# Designing a minibinder for a Bacillales Aha1-like protein

This site poses a problem of mixed chemistry: aromatic and other nonpolar side chains lie among acidic and basic ones. A binder must cover the greasy surfaces without leaving charged groups cut off from both water and a partner.

The target is the Activator of Hsp90 ATPase homologue 1/2-like C-terminal domain-containing protein from Bacillales, possibly just one domain of it. Every structure and binding outcome here is computed, not measured.

Target sequence: MLASIQKVEDHYFARFERQLQHSVEEVWAMLTDNEKLSKWFSELRVKDLRKGGIILFDMQDGTFEEMEITELEMYSVLEFTWAEDKVRFELYKENDGCLLILNETINKMTNHTPKDLAGWHVCLDVIHALLDGRTIESRKEEWEKWYEKYIQLTERYM

Starting binder, 84 residues: DDDDEARRRYLRRVGRLLRLINVFLEQAENGDNDDDRFFFFFFKLALLSDDDDDDGFTEEERRVLESLRQLAADAAEEAFRRAR

Predicted starting complex, target first:
Amino acid sequence: MLASIQKVEDHYFARFERQLQHSVEEVWAMLTDNEKLSKWFSELRVKDLRKGGIILFDMQDGTFEEMEITELEMYSVLEFTWAEDKVRFELYKENDGCLLILNETINKMTNHTPKDLAGWHVCLDVIHALLDGRTIESRKEEWEKWYEKYIQLTERYM
Amino acid sequence: DDDDEARRRYLRRVGRLLRLINVFLEQAENGDNDDDRFFFFFFKLALLSDDDDDDGFTEEERRVLESLRQLAADAAEEAFRRAR
């Protein structure tokens, strides 16, 4: 499902939802355990899992970008900086699993925004597939498909 | 001197974008079907797409940075299509 976008004052919220038939604990590990994280986002590594802690993004050129964990509630909330934006994961326990919400706070809509949103969309699909014991055959094919949708979704806000 | 510092930050940003592009093109040239590296390239561009107004960059410097980001994105999309 496409993210929904809401404009609030001078910025935007993009909200993704995934209903997962897996425990909050399993889903939380996908976000915070480096072995599991590396399977869906190999450039990210949690260095210090706490409010004010650091997530590293490997730029693959010998350098890293540091992203600050701005909010952490174990098994519930992980929020970190994403350049001038923020990425916030929220987990809600349900009868039969977990509702995973990703909210991105977008400071400014740019030509790169639909690329970023398509990337997060596919990441969530990969997380879901991994939890279910399935694989995504081509992330770039999935990204290309969703990128066209996110161009359409974001153009009204440009 | 604040002006000199802004020029150094600008040149470092240009250098980082050029290195990112070079690493990506080298991987694509080698015929590597690593979808993940191709996929994460766009996230790296998003991270380097900071609002440059607050960095003390000139308008021309901001235009150059955005042009480089767009050129990198276009090159990646072209390489992506050819790899099909």

Each mutant is built from the best design so far and compared with it. All mutations are in the binder and are carried forward only where stated.

## Helix 2 and the flanking contacts

Problem: Is the R37L/R84H mutant a stronger binder than the starting design?

Solution: No, it is predicted to be equivalent. Binder loop position 37 has no lasting contact as arginine or leucine. At the binder's C-terminus, Arg84's salt bridge with target Glu144 gives way to a hydrogen bond from His84 to target Lys140.

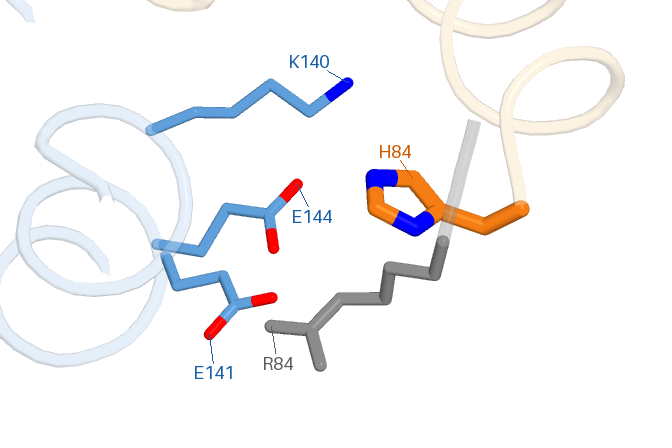
R84H near target Lys140 and Glu144, with the old side chain gray, the new one orange and target residues blue. These views use one predicted model apiece and draw its polar contacts as dashes; a bond that most other predictions lack is treated as absent in the text.

Problem: What is the verdict on F43Y/R81N?

Solution: Detrimental, by prediction. Phe43, on binder helix 2, nestles among target residues including Phe41, Phe57, Trp82 and Trp120. Tyr43 keeps no stable contact, and the binder shifts. On helix 3, Asn81 grazes target Lys140, whereas Arg81 has no regular partner. Burying tyrosine's hydroxyl may be costly, though the two mutations are not separated.

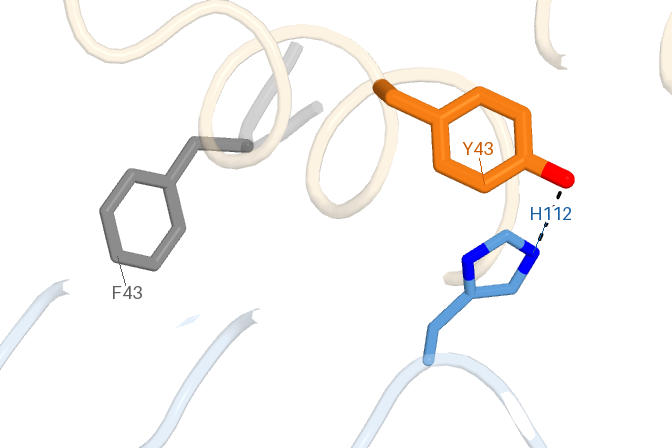
F43Y with target His112, the old binder overlaid on the new pose.

Problem: Would the R37Q/R84Y mutant bind more weakly than the best design so far, or more strongly?

Solution: Probably neither; the predictions are roughly equal. Binder position 37 remains uninvolved. Tyr84 rests against target Lys140, which may offset losing the arginine's salt bridge with target Glu144.

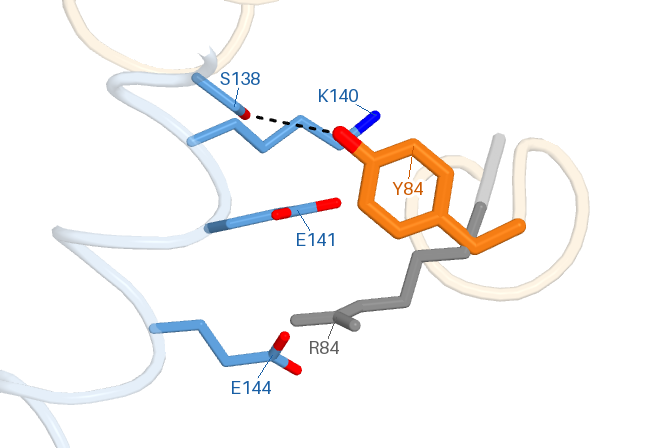
R84Y beside target Lys140, Glu141 and Glu144.

Problem: Does R19T/F40W cost anything in binding?

Solution: Yes, predicted binding falls. On binder helix 1, Thr19 still touches target Asp61 but cannot keep arginine's salt bridge. On helix 2, Phe40 lies against target Phe41 and Glu43, while Trp40 only brushes target Gln60 in a shifted pose. The larger ring may fit poorly, but it is not tested alone.

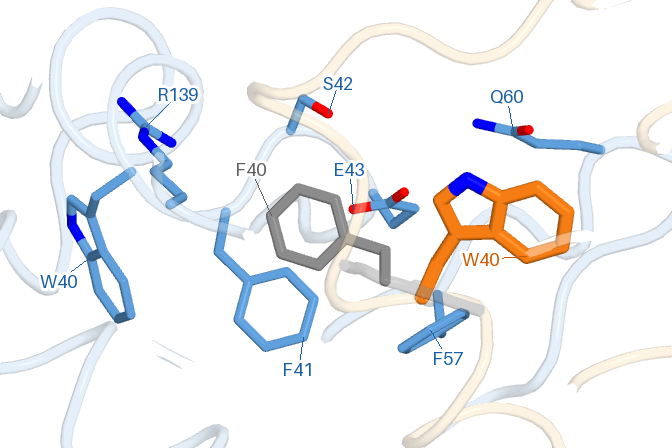
F40W with target Phe41, Glu43, Phe57 and Gln60.

Problem: Is the F80L mutant a stronger binder than the best design so far?

Solution: No, its computed binding is equivalent. Phe80, on binder helix 3, leans on target Lys140, while Leu80 meets target Trp143 and Glu144. Either nonpolar side chain seems able to cover part of this target helix.

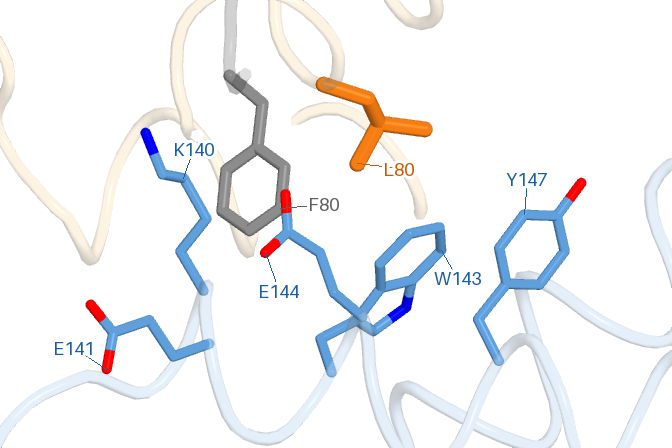
F80L near target Lys140, Trp143 and Glu144.

Problem: What is the verdict on D50N?

Solution: Neutral, as modelled. In the binder loop after helix 2, Asp50 sits against target Ala83, while Asn50 only skims target Ala83 and Glu84. Removing a negative charge near a glutamate brings no evident benefit, perhaps because the contact is so light.

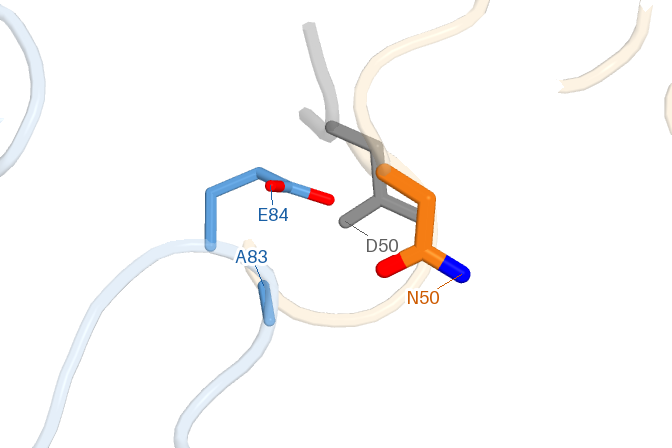
D50N beside target Ala83 and Glu84.

Problem: Would the F43L mutant bind more weakly or more strongly?

Solution: Far more weakly, the prediction suggests. Binder Phe43 occupies the target's aromatic pocket, and with leucine there the binder cannot be placed reliably. Since leucine is also nonpolar, the pocket probably needs the size and flat shape of a phenyl ring, a reading that also fits the tyrosine mutant.

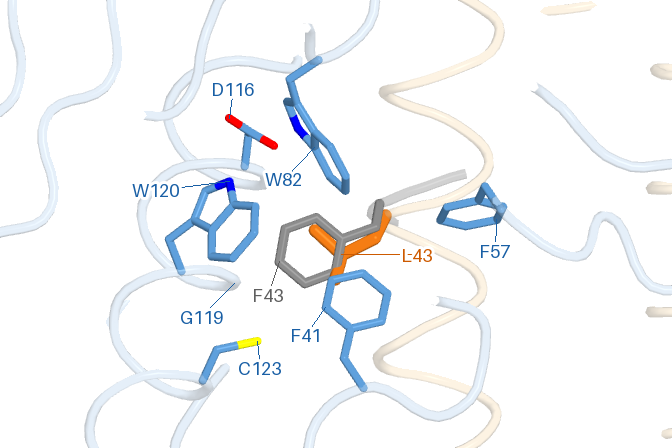
F43L with target Phe41, Phe57, Trp82 and Trp120.

## The loops and helix 1

Problem: Does R37N cost anything in binding?

Solution: No, predicted binding holds. Unlike the arginine, binder Asn37 makes glancing contact with target Gln60, while its loop neighbour Asp36 loses touch with target Arg139. Both changes appear minor.

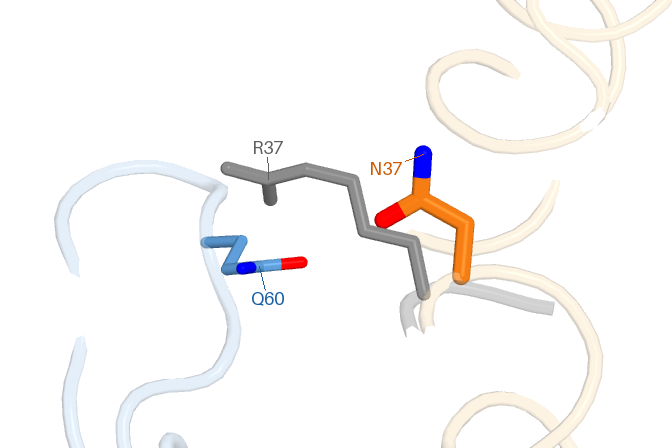
R37N near target Gln60.

Problem: Is the R84I mutant a stronger binder than the best design so far?

Solution: No, it is modelled as equivalent. Binder Ile84 gives up the salt bridge with target Glu144 and finds no steady replacement. Together with the histidine and tyrosine mutants, this suggests that the terminal residue contributes little.

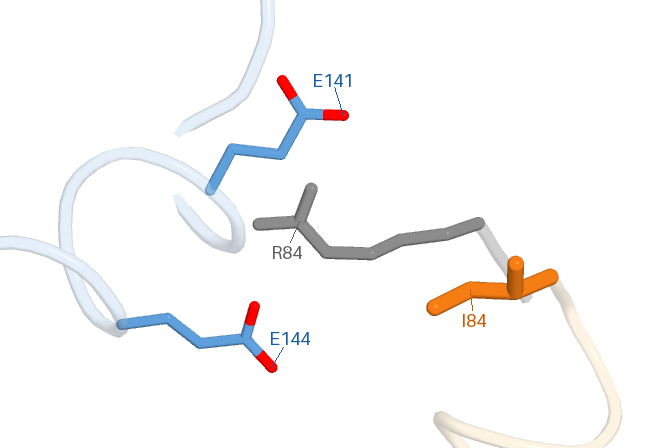
R84I near target Glu141 and Glu144.

Problem: What is the verdict on R19G?

Solution: Neutral in the prediction. Removing this side chain from binder helix 1 erases both its packing and its salt bridge with target Asp61. Exposed charge pairs often add little because water competes for them, which may apply here.

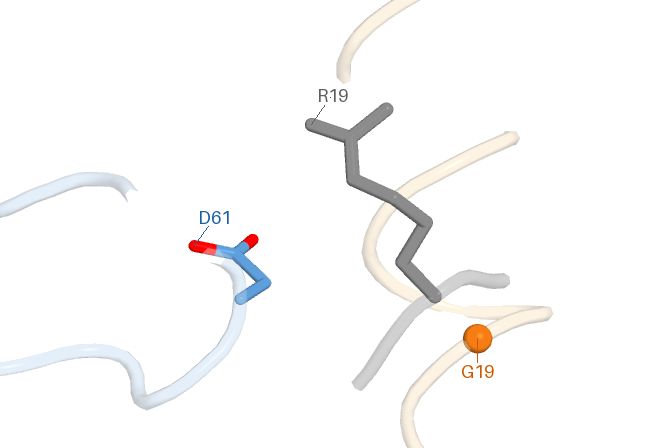
R19G opposite target Asp61.

## Helix 2 against the target's aromatic surface

Problem: Would the K44A/A46K mutant bind more weakly or more strongly?

Solution: Far more strongly, by prediction, and both mutations are carried forward. Binder Lys44 touches target Phe57 and Met59 and pairs with target Glu43, whereas Ala44 keeps only the Phe57 contact. Binder Ala46 meets only target Asp116, but Lys46 also stretches along target Trp82, Ala83 and His112 and forms a salt bridge with Asp85.

Lysine plausibly suits this spot because its hydrocarbon stem can cover rings while its charged tip reaches an acidic patch. Flanking contacts also change, with binder Val23 meeting target Gln60. Neither mutation can be credited alone.

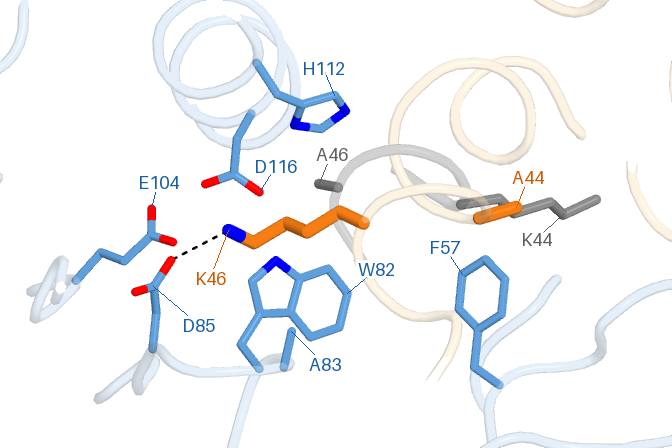
K44A/A46K with target Phe57, Trp82, Asp85, His112 and Asp116.

Problem: Does A44N cost anything in binding?

Solution: Yes, a large loss is predicted. Binder Asn44 retains alanine's contact with target Phe57 and adds target Met59. Both neighbours are nonpolar, so the amide probably sheds water without gaining hydrogen bonds in return. More contact need not mean a better fit.

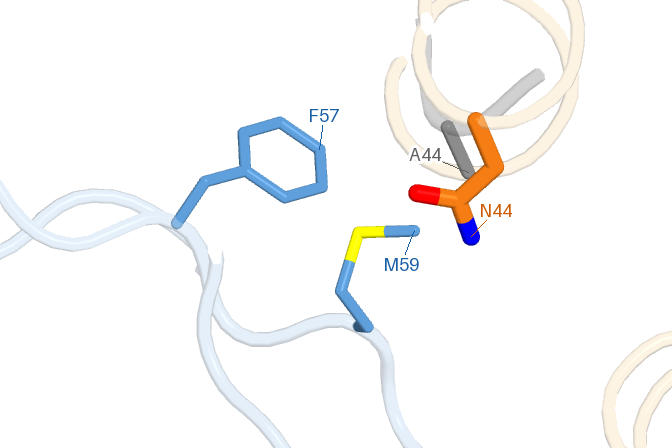
A44N beside target Phe57 and Met59.

Problem: Is the R19Y/L47F mutant a stronger binder than the best design so far?

Solution: No, it is predicted to be far weaker. Binder Tyr19 trades the salt bridge with target Asp61 for packing there and a hydrogen bond to the target Gln60 backbone. Binder Phe47 keeps leucine's contacts with target Phe57, Trp82 and Ala83 and extends to Glu65 and Met67. The added contacts do not explain the loss. Crowding at position 47 is possible, but tyrosine may also contribute.

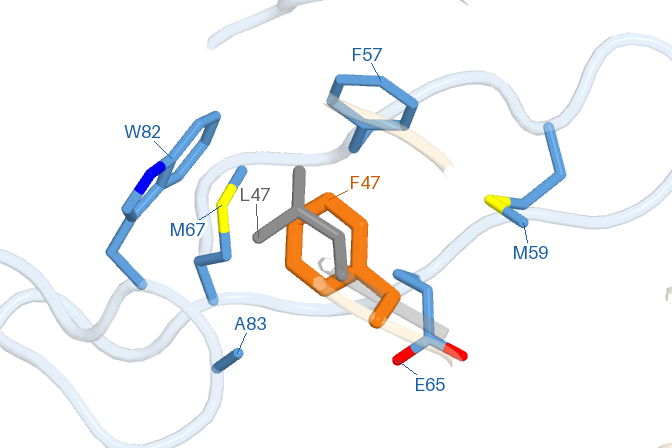
L47F among target Phe57, Glu65, Met67 and Trp82.

Problem: What is the verdict on F40I?

Solution: Detrimental, as computed. Binder Phe40 now covers target Glu43, Phe57, Met59 and Gln60, and Ile40 no longer reaches Glu43. Given the tryptophan mutant as well, a phenyl ring may match this surface better than either a smaller or a larger group.

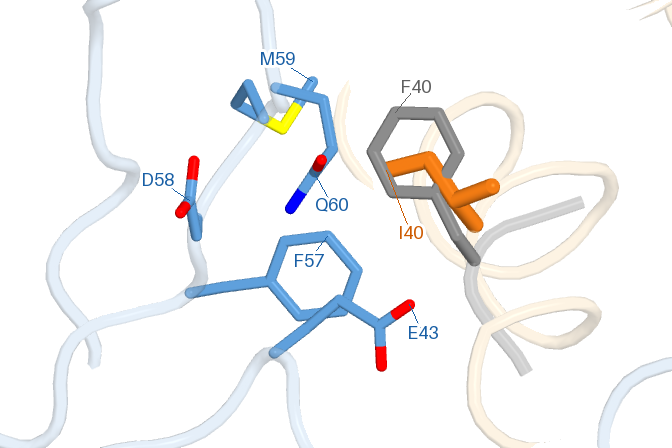
F40I with target Glu43, Phe57, Met59 and Gln60.

Problem: Would the K46V/L47V mutant bind more weakly or more strongly?

Solution: Weaker binding is expected. Binder Val46 still touches target Trp82 and His112, but loses Ala83, Asp116 and the salt bridge with Asp85. Binder Val47 keeps target Phe57 and Trp82 while exchanging Ala83 for Glu65. The missing charge is a plausible cause, though shortening either side chain could matter.

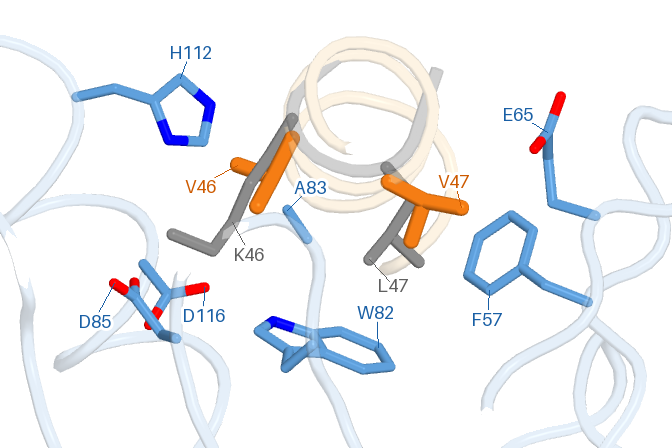
K46V/L47V near target Phe57, Trp82, Asp85 and His112.

Problem: Does F39N cost anything in binding?

Solution: No, predicted binding improves, and the mutation is carried forward. Phe39, early in binder helix 2, lies against target Val122 and Cys123. Asn39 instead touches target Phe41 and hydrogen-bonds to the backbone of target Trp40. The backbone of binder Phe40 also gains a hydrogen bond to target Glu43. This amide finds a polar partner, which may explain why it fares differently from asparagine at binder position 44.

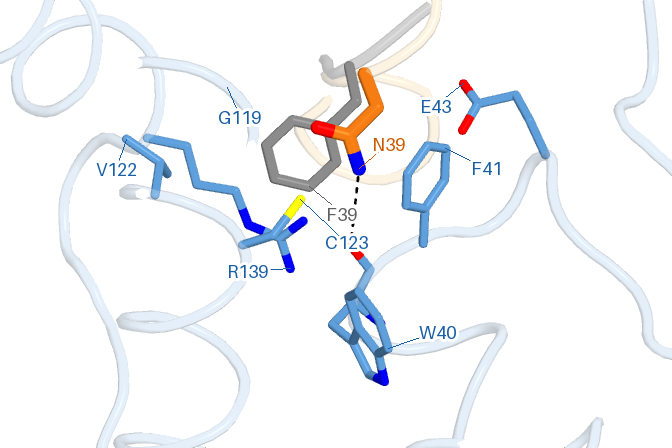
F39N with target Trp40, Phe41, Val122 and Cys123.

Problem: Is the F38L mutant a stronger binder than the best design so far?

Solution: No, it is modelled as weaker. Binder Leu38 keeps phenylalanine's contacts with target Val122, Arg139 and Trp143 but loses Lys140. The binder shifts, losing backbone hydrogen bonds to target Ser42, Glu43 and His112, although binder Asp35 gains others. The ring may help hold helix 2 in position.

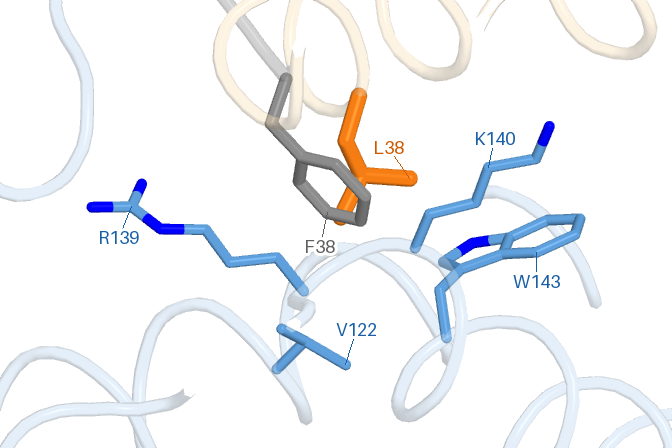
F38L among target Val122, Arg139, Lys140 and Trp143.

## The whole interface

The best design overall carries F39N/K44A/A46K. It is predicted to bind far better than the start, with a confidently modelled interface.

Final sequence: DDDDEARRRYLRRVGRLLRLINVFLEQAENGDNDDDRFNFFFFALKLLSDDDDDDGFTEEERRVLESLRQLAADAAEEAFRRAR

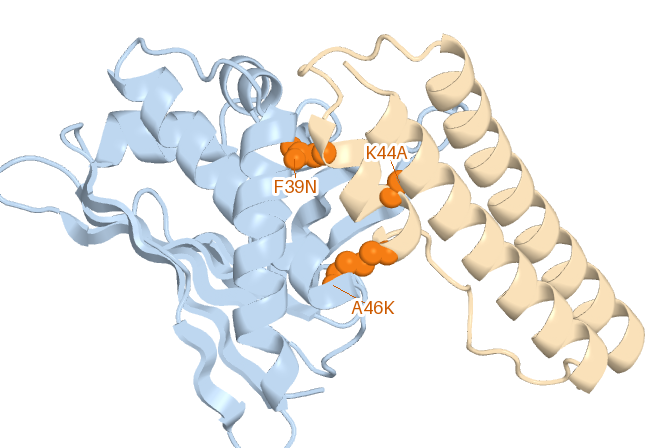
The final complex, with the target pale blue, the binder pale orange and the side chains changed by F39N/K44A/A46K as orange spheres.

The predictions favor an interface carried by binder helix 2. They favor phenylalanine at position 43 for the target's aromatic pocket, with further phenyl rings at 38 and 40. Position 39 does better with an amide that reaches the target backbone. Small, nonpolar Ala44 is favored together with Lys46, which in the final model pairs with target Asp85 and Asp116. Leucine remains the preferred choice at binder position 47, although its alternatives appear only in double mutants.

On the binder's flanks, positions 37, 50, 80 and 84 tolerate the replacements tried, and Arg19 can lose its side chain. The predictions argue against swapping the rings at 38, 40 or 43 for branched aliphatic groups, and against an amide at 44. Less certainly, they also disfavor larger rings at 40 and 43, phenylalanine at 47, and valines at 46 and 47.